# Mutating an antibody Fv against a DUF433 protein

The target was a DUF433 domain-containing protein from Chloroflexota. Its binding site was mostly helical, with neighbouring loops, and mixed hydrophobic side chains with charged ones.

Target sequence: MELILEKHIERTPEVRSGKPRIAGRRITVSDIIIWHFRMGLSLEEIAVKYDLSLSAVYAAVSYYFDHKDEIDAEIDAGQLFYEEQKQRSPSLLKEARIFVNGY

Starting Fv: VH: QVQLVESGGGLVQPGGSLRLSCAASGLTVSSYFMNWVRQAPGKGLEWVSVIWPNGKTDYADSVKGRFTISRHNSKNTLYLEMNSLRPEDTAVYYCARADKLLMLGMDVWGQGTTVTVSS VL: DIQLTQSPSSLSASVGDRVTITCQASQDVDFGLNWYQQKPGKAPKLLIYDIDNLQTGVPSRFSASGSGTDFTFTISSLQPEDIATYYCQHTYFGYPLFITFGGGTKVEIK

Structure prediction before any mutation:
């Protein structure tokens, strides 16, 4: 069986810690997802800014939706660590409200 | 002419509160990542907070829970509400526009407003 | 959290000298490292954005390069008006977003 799609996404252990990236570039799928969905750059703006084909940029978005759990985990690694630290040190305001409500 | 003008600085005692304002002209504050950056006397630049175009906010750990960034879109004005002030918050406070096309390089700065926290 | 370490903290050079400042990141930085000039008593001015892009109106004697953790900022021929403190800066678009400045490099004329 032959899958028919241009090869736009690759991973190499030495480049960006093996994260999925635009072939031949250091730009990862995660970078494109963050720039587009969080920063608000259009896919066309990303393509112009980094001299990428629209095919490569859209392939990164396609790869993201096919591997969403993996890519979201890459993006949210700092988020998960932050949320774990926050849970260990609950806010003084929350504790004050609990105390008040206990009366 | 693109301009940011900070105001609201002054002398305040530890534990006190202060609200800084940043009036913008020639740019729309809600279209950009708007930042507060501070500089203690004789020291380097320290990022304080950002408000995103969509209204999301993020803070440096040193001010989280004490400072609140906000904006008023029809007044085209950015704010920093500072509570529980400490002597180490003494600094010149700048507002700065960051642009997504510049990878959040800050290309427009105000002249700064001075906050002094001391007894 | 990304830390940025600038070297040297200060330097003196003669007019016409090539000046090089380094910024070292605590983890890989591939995009969004910016450089600022701050003259005494003034607000900072953006010179270079996203590693090596010269901001409009900035003289061509300013340049920057780097990848991974090691970044350099260069003034090819120091001029009297270049007396300032220079800062590198990075934005991490993780969750949460955070912005970090280097400690600065003060440049003086001999």
């Amino acid at each position: 069986m032959e899958l028919i799609l241009e090869k736009h996404i690759e991973r190499t252990p030495e480049v960006r810690s093996g994260k999925p990236r635009i072939a031949g570039r250091r730009i990862t799928v995660s970078d494109i997802i963050i720039w587009h969905f969080r920063m608000g750059l259009s896919l066309e703006e990303i393509a112009v800014k980094y001299d990428l084909s629209l095919s490569a940029v859209y392939a990164a978005v396609s790869y993201y939706f096919d591997h969403k759990d993996e890519i979201d985990a890459e993006i949210d690694a700092g988020q998960l660590f932050y949320e774990e630290q926050k849970q260990r040190s609950p806010s003084l305001l929350k504790e004050a409200r609990i105390f008040v409500n206990g009366y | 002419q693109v301009q940011l003008v900070e105001s609201g600085g002054g002398l305040v005692q530890p534990g006190g509160s202060l609200r800084l304002s940043c009036a913008a002209s020639g740019l729309t504050v809600s279209s950009y990542f708007m930042n507060w950056v501070r500089q203690a006397p004789g020291k380097g630049l320290e990022w304080v907070s950002v408000i995103w175009p969509n209204g999301k906010t993020d803070y440096a750990d040193s001010v989280k829970g004490r400072f609140t960034i906000s904006r008023h879109n029809s007044k085209n004005t950015l704010y920093l509400e500072m509570n529980s002030l400490r002597p180490e918050d003494t600094a010149v406070y700048y507002c700065a526009r960051a642009d997504k096309l510049l990878m959040l390089g800050m290309d427009v700065w105000g002249q700064g407003t001075t906050v002094t926290v001391s007894s | 959290d990304i830390q940025l370490t600038q070297s040297p903290s200060s330097l003196s050079a003669s007019v016409g000298d090539r000046v090089t400042i380094t910024c070292q990141a605590s983890q890989d930085v591939d995009f969004g490292l910016n450089w600022y000039q701050q003259k005494p008593g003034k607000a900072p001015k953006l010179l270079i954005y996203d590693i090596d892009n010269l901001q409009t109106g900035v003289p061509s004697r300013f340049s920057a390069s780097g990848s991974g953790t090691d970044f350099t900022f260069t003034i090819s021929s120091l001029q009297p008006e270049d007396i300032a403190t220079y800062y590198c800066q990075h934005t991490y678009f993780g969750y949460p977003l955070f912005i970090t400045f280097g400690g600065g490099t003060k440049v003086e004329i001999k």

No experiment stands behind these structures or binding outcomes; all are computed predictions. Each round mutated the best design so far, called the reference. Numbering runs sequentially along each chain, not by an antibody scheme.

## Round 1: light-chain F31L and D50H

Consider light-chain F31L with D50H: predicted affinity fell far below that of the reference, the starting Fv. In CDR-L1, F31 had rested against target I27, D31, W35 and Y50. In CDR-L2, D50 had formed a salt bridge with target K49 and a hydrogen bond with target Y50. The variant gave no reliable pose. Losing either the ring or the negative charge could have been responsible.

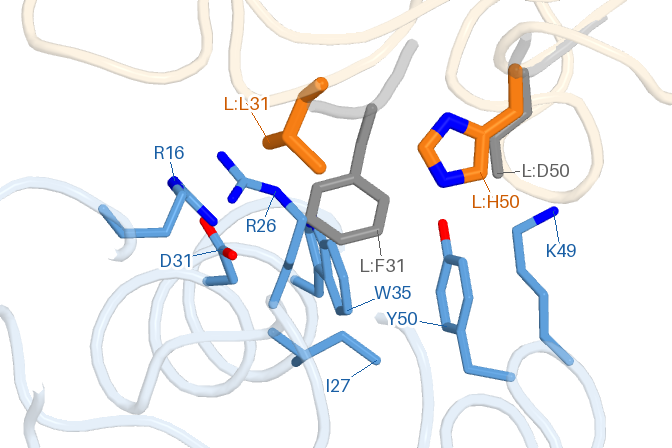
Light-chain F31L and D50H overlaid on the earlier pose, with old side chains gray, new ones orange, and target residues including I27, W35, K49 and Y50 blue. Here and below, any dashes link polar atoms that lie close in one sampled model; only those that persist from model to model count as bonds in the text.

## Round 2: light-chain G94N

Relative to the reference, light-chain G94N made the predicted interaction much weaker. This CDR-L3 glycine had only grazed target R38, and the mutant could not be placed with confidence. So slight a contact explained little, though the loop in this design may have needed glycine's small size or backbone freedom.

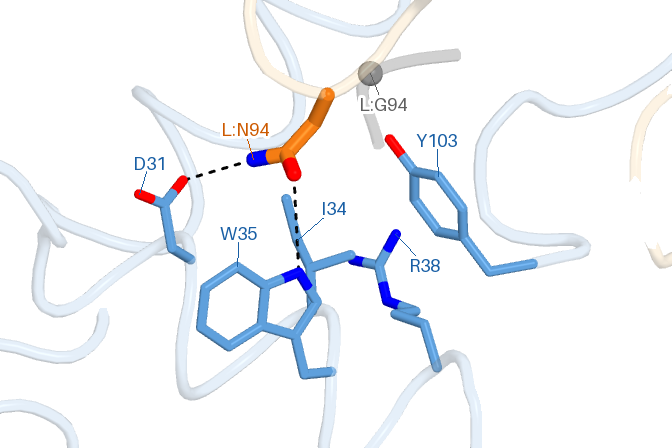
Light-chain G94N, shown with target D31, I34, W35 and R38.

## Round 3: light-chain D30N

With light-chain D30N, modelled association seemed to hold, and the reference stayed. In CDR-L1, D30 had formed salt bridges with target R16 and R26. Neutral asparagine still lay against R16 and hydrogen-bonded to it. As the pose shifted, light-chain Y92 gained a hydrogen bond to the target I75 backbone, while heavy-chain L101 lost its backbone bond to target K49. Gains and losses may have balanced.

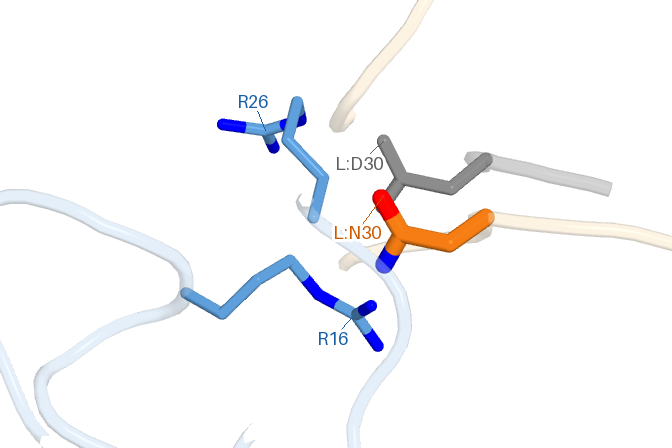
Light-chain D30N beside target R16 and R26.

## Round 4: light-chain F93Y

Swapped into the reference, light-chain F93Y left predicted binding about the same and was not kept. The CDR-L3 phenylalanine had touched target I34 and M39. In a shifted pose, tyrosine met target W35 and M39 and hydrogen-bonded to D31. The new bond may only have repaid the cost of taking polar groups out of water.

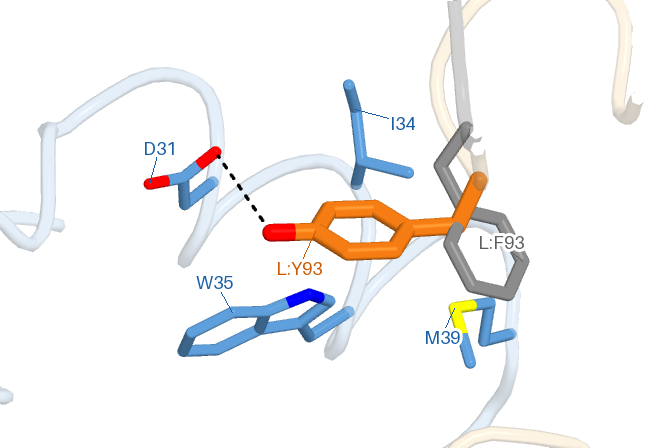
Light-chain F93Y with target D31, I34, W35 and M39, the old binder overlaid on the new pose.

## Round 5: light-chain D30T

Predicted affinity after light-chain D30T was reduced. Threonine still touched target R16 but lost the salt bridges to R16 and R26. The pose moved, and heavy-chain L101 lost its contact with target L41 and its bond to K49. Since asparagine had been tolerated, charge loss alone was an unlikely cause; the shorter, branched threonine also supplied no replacement hydrogen bond.

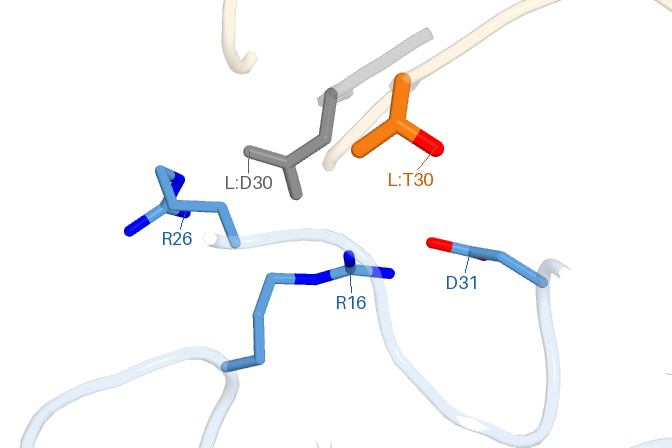
Light-chain D30T with target R16, R26 and D31.

## Round 6: light-chain P96T and I99W

For light-chain P96T with I99W, computed binding increased, and this CDR-L3 pair entered the reference. T96 lay against target Y82 as proline had, while neither residue at position 99 held a steady target contact.

The differences appeared elsewhere as the pose shifted. Light-chain Y92 gained hydrogen bonds to target D31 and W35, heavy-chain M103 exchanged target M39 for Y50, and light-chain F93 left target I34 and M39. A reshaped loop was a plausible cause, but neither mutation was tested alone.

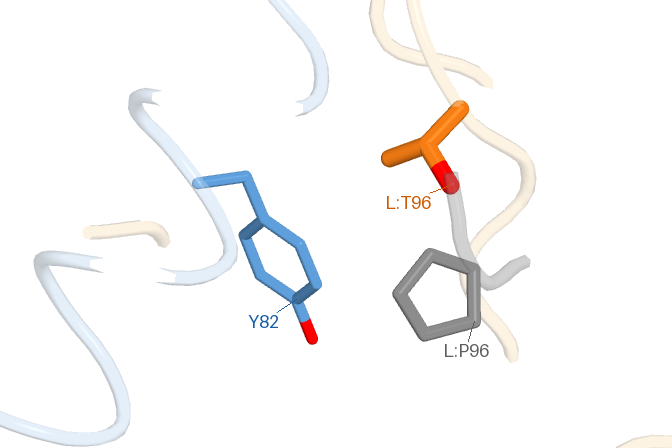
Light-chain P96T beside target Y82, the old binder overlaid on the new pose.

## Round 7: heavy-chain N54D

Consider heavy-chain N54D: predicted affinity was neither clearly raised nor lowered, so N54 stayed. The pose shifted, but neither side chain at this CDR-H2 position made a lasting target contact. The added charge presumably had no partner to attract or repel.

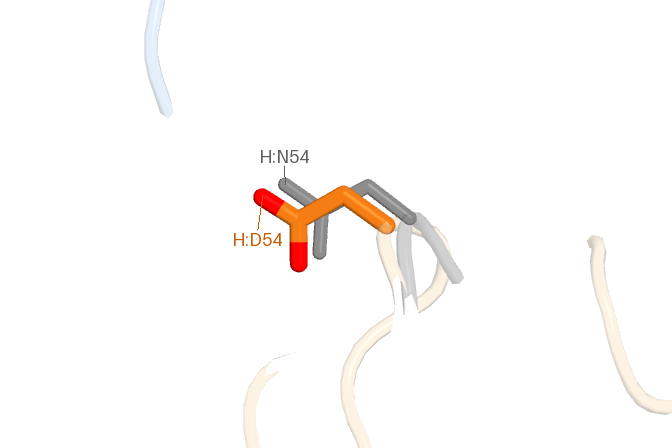
Heavy-chain N54D, with no target residue near enough to draw.

## Round 8: light-chain D50N

Relative to the reference, light-chain D50N made the modelled interaction far weaker, and no dependable pose emerged. Aspartate had paired with target K49 and hydrogen-bonded to target Y50. Asparagine has nearly the same shape but cannot form a salt bridge, so the charge probably mattered. That also fitted round 1, and contrasted with the same substitution at light-chain position 30.

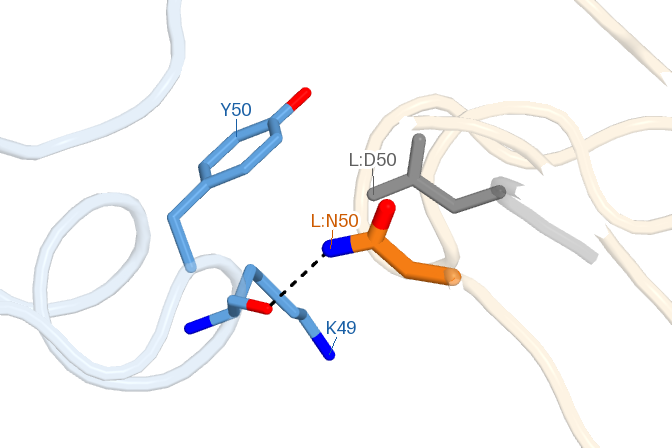
Light-chain D50N with target K49 and Y50.

## Round 9: heavy-chain L101Y

With heavy-chain L101Y, predicted association deteriorated sharply. Tyrosine kept this CDR-H3 residue's contacts with target L41 and E45, but the backbone hydrogen bond to target K49 disappeared. So did the bond between light-chain Y92 and target W35. The larger ring may have pushed the binder out of position, showing how a side-chain change can cost a backbone bond.

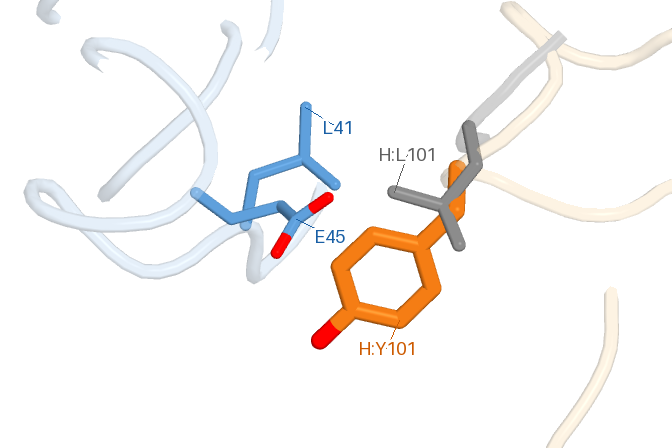
Heavy-chain L101Y beside target L41 and E45.

## Round 10: light-chain F93Q

Swapped into the reference, light-chain F93Q boosted predicted binding and was carried forward. F93 had lost its steady target contacts in round 6, and glutamine made none either, so direct contacts did not explain the gain. The pose did shift, and a polar residue may have better suited the rearranged loop.

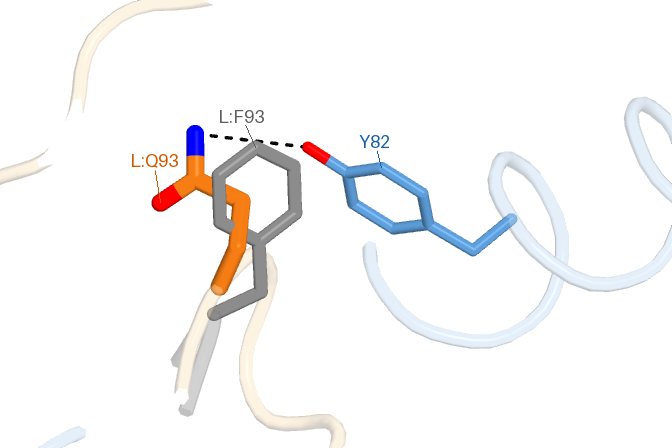
Light-chain F93Q, shown with target Y82.

## Round 11: heavy-chain K100V

Expected affinity after heavy-chain K100V was greatly reduced. The CDR-H3 lysine had lain along target M39, G40 and L41, hydrogen-bonding to the G40 backbone. Valine kept M39 and L41 but lost G40, probably because its short side chain has no hydrogen-bond donor. The shifted pose also cost light-chain D30 its packing against target R16, and light-chain F98 its contact with target Y82.

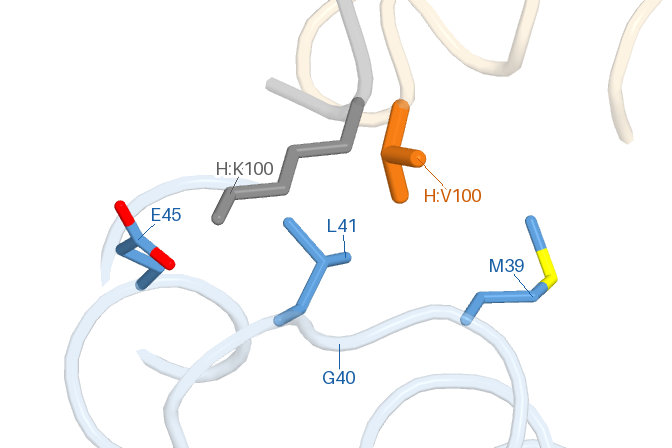
Heavy-chain K100V with target M39, G40, L41 and E45.

## Round 12: light-chain Y49W and Y95F

For light-chain Y49W with Y95F, computed binding showed a large decrease. At framework position 49, tryptophan pressed against target K49, which tyrosine had only brushed.

By now, Y95 in CDR-L3 sat among target S30, D31, I34 and I75, with hydrogen bonds to T28 and E74 and a backbone bond to Q79. Phenylalanine lost those bonds and settled against target I75, G78 and Q79. The missing hydroxyl was a likely cause, although Y49W could have contributed.

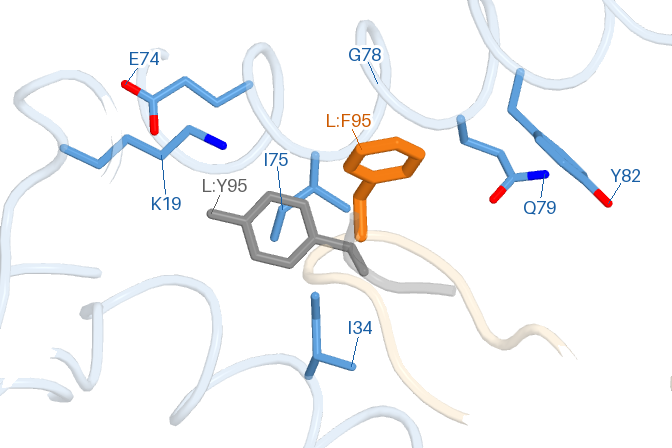
Light-chain Y95F with target residues including E74, I75, G78 and Q79.

## Round 13: light-chain Y95I

Consider light-chain Y95I: predicted affinity was lowered relative to the reference. Isoleucine touched target I34, I75 and G78 but made none of tyrosine's hydrogen bonds, and light-chain D30 lost its packing against target R16 as the pose moved. This single mutation suggested that hydrophobic contact alone could not replace tyrosine here.

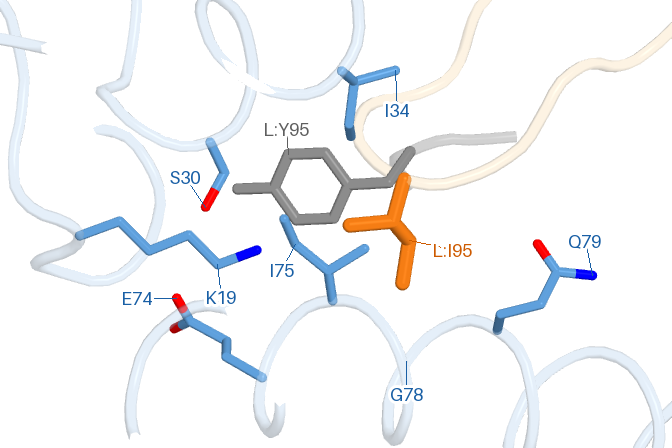
Light-chain Y95I with target residues including I34, E74, I75 and G78.

## Round 14: heavy-chain F33N

Relative to the reference, heavy-chain F33N made the predicted interaction much weaker. This CDR-H1 ring had leaned on target M39, and the mutant yielded no trustworthy pose. A small polar amide may have suited the methionine, or the surrounding antibody loops, poorly. The modest target contact hardly accounted for so large a loss.

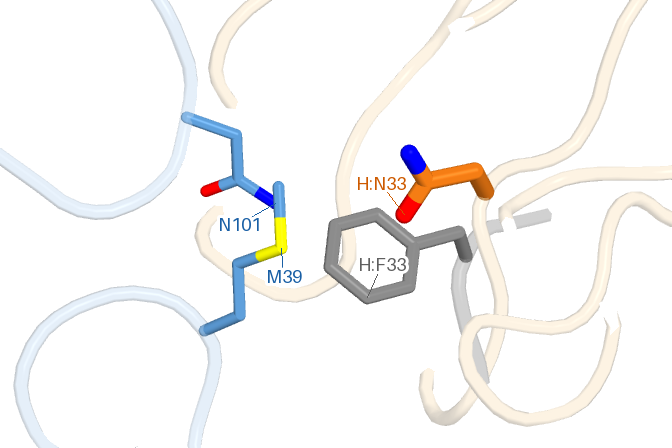
Heavy-chain F33N with target M39 and N101.

## Round 15: light-chain Y92D

With light-chain Y92D, modelled association deteriorated severely. Y92 in CDR-L3 had hydrogen-bonded to target D31 and nestled against D31, I34 and W35. The mutant's placement was uncertain, but aspartate removed the aromatic surface and would have brought a negative charge near target D31, where repulsion was likely.

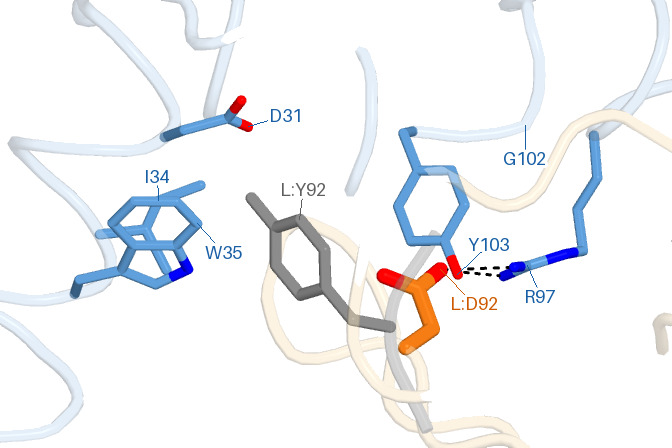
Light-chain Y92D with target residues including D31, I34 and W35.

## Round 16: light-chain G94N

Swapped into the current reference, light-chain G94N boosted predicted binding and was kept. Glycine had only skimmed target G78 and Q79. Asparagine rested on G78, and its backbone hydrogen-bonded to the backbone of Q79.

The same mutation had fared very badly in round 2, when this position lay near target R38. Light-chain P96T, I99W and F93Q had since been adopted, apparently moving it to a spot where asparagine fitted.

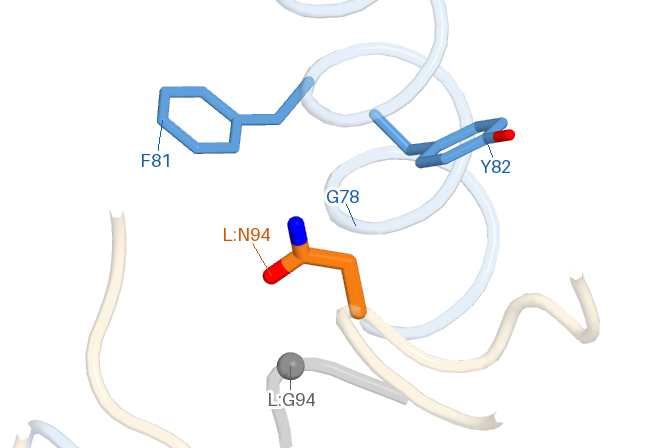
Light-chain G94N with target G78, F81 and Y82.

## Round 17: light-chain F31V

Predicted affinity after light-chain F31V was sharply reduced. Phenylalanine had spanned target I27, W35 and Y50, whereas valine, in a shifted pose, reached only W35. This hydrophobic patch seemed to need a large ring, consistent with the leucine-containing variant of round 1.

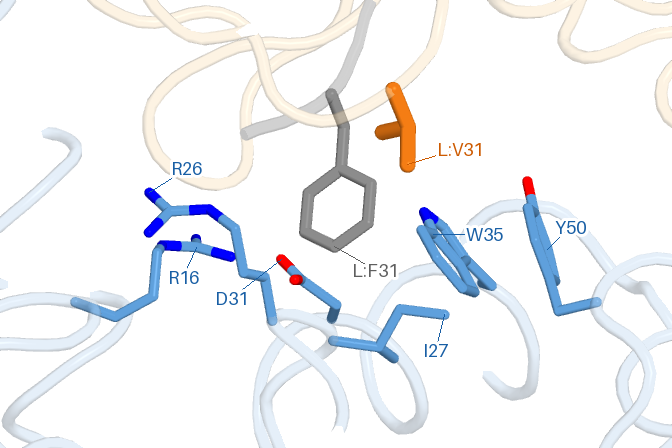
Light-chain F31V with target residues including I27, W35 and Y50.

## Round 18: heavy-chain F33L and light-chain Y49D

For heavy-chain F33L with light-chain Y49D, computed binding was essentially unchanged, and neither was adopted. Heavy-chain F33 by now only grazed target R38 and M39, and leucine made no steady contact. In the shifted pose, light-chain D49 turned a marginal contact with target K49 into a salt bridge. The mutations could each have been neutral, or a gain could have masked a loss. Leucine may also have preserved hydrophobic character that asparagine lacked in round 14.

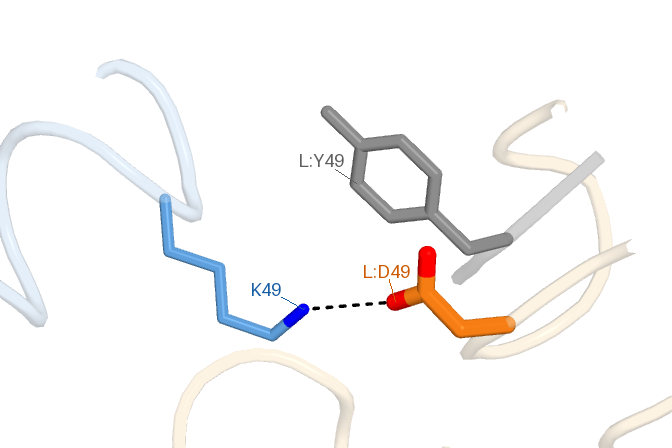
Light-chain Y49D beside target K49.

## The resulting design

The best design came from round 16 and carried light-chain F93Q, G94N, P96T and I99W, all in CDR-L3. Its predicted binding was far better than the starting Fv's, and its interface was modelled with confidence.

Final Fv: VH: QVQLVESGGGLVQPGGSLRLSCAASGLTVSSYFMNWVRQAPGKGLEWVSVIWPNGKTDYADSVKGRFTISRHNSKNTLYLEMNSLRPEDTAVYYCARADKLLMLGMDVWGQGTTVTVSS VL: DIQLTQSPSSLSASVGDRVTITCQASQDVDFGLNWYQQKPGKAPKLLIYDIDNLQTGVPSRFSASGSGTDFTFTISSLQPEDIATYYCQHTYQNYTLFWTFGGGTKVEIK

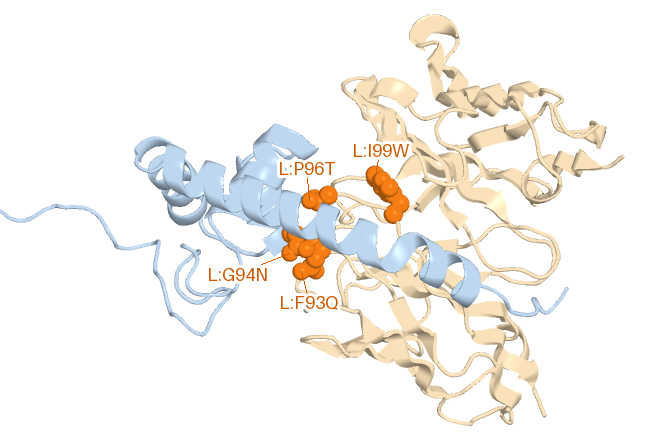
The whole final complex, with the target pale blue, the binder pale orange, and side chains that differ from the start as orange spheres.

## What this target wanted from a binder

On the light chain, the predictions favored aromatic residues around target I34 and W35: F31 across the I27, W35 and Y50 patch, Y92 bonding to D31, and Y95 reaching T28 and E74. They also favored a negative charge at light-chain position 50, facing target K49. Light-chain position 30 accepted aspartate or asparagine opposite target R16, but did worse with threonine.

On the heavy chain, they favored a long hydrogen-bond donor at position 100 for the target G40 backbone, leucine over bulkier tyrosine at 101, and probably a hydrophobic residue at 33.

The changes to avoid, by these predictions, were shrinking those light-chain aromatics, stripping their hydrogen bonds, neutralizing light-chain D50, or placing an acid beside target D31. The gains came from keeping those anchors while changing nearby CDR-L3 residues: T96 with W99, then Q93, and N94 only in the altered loop.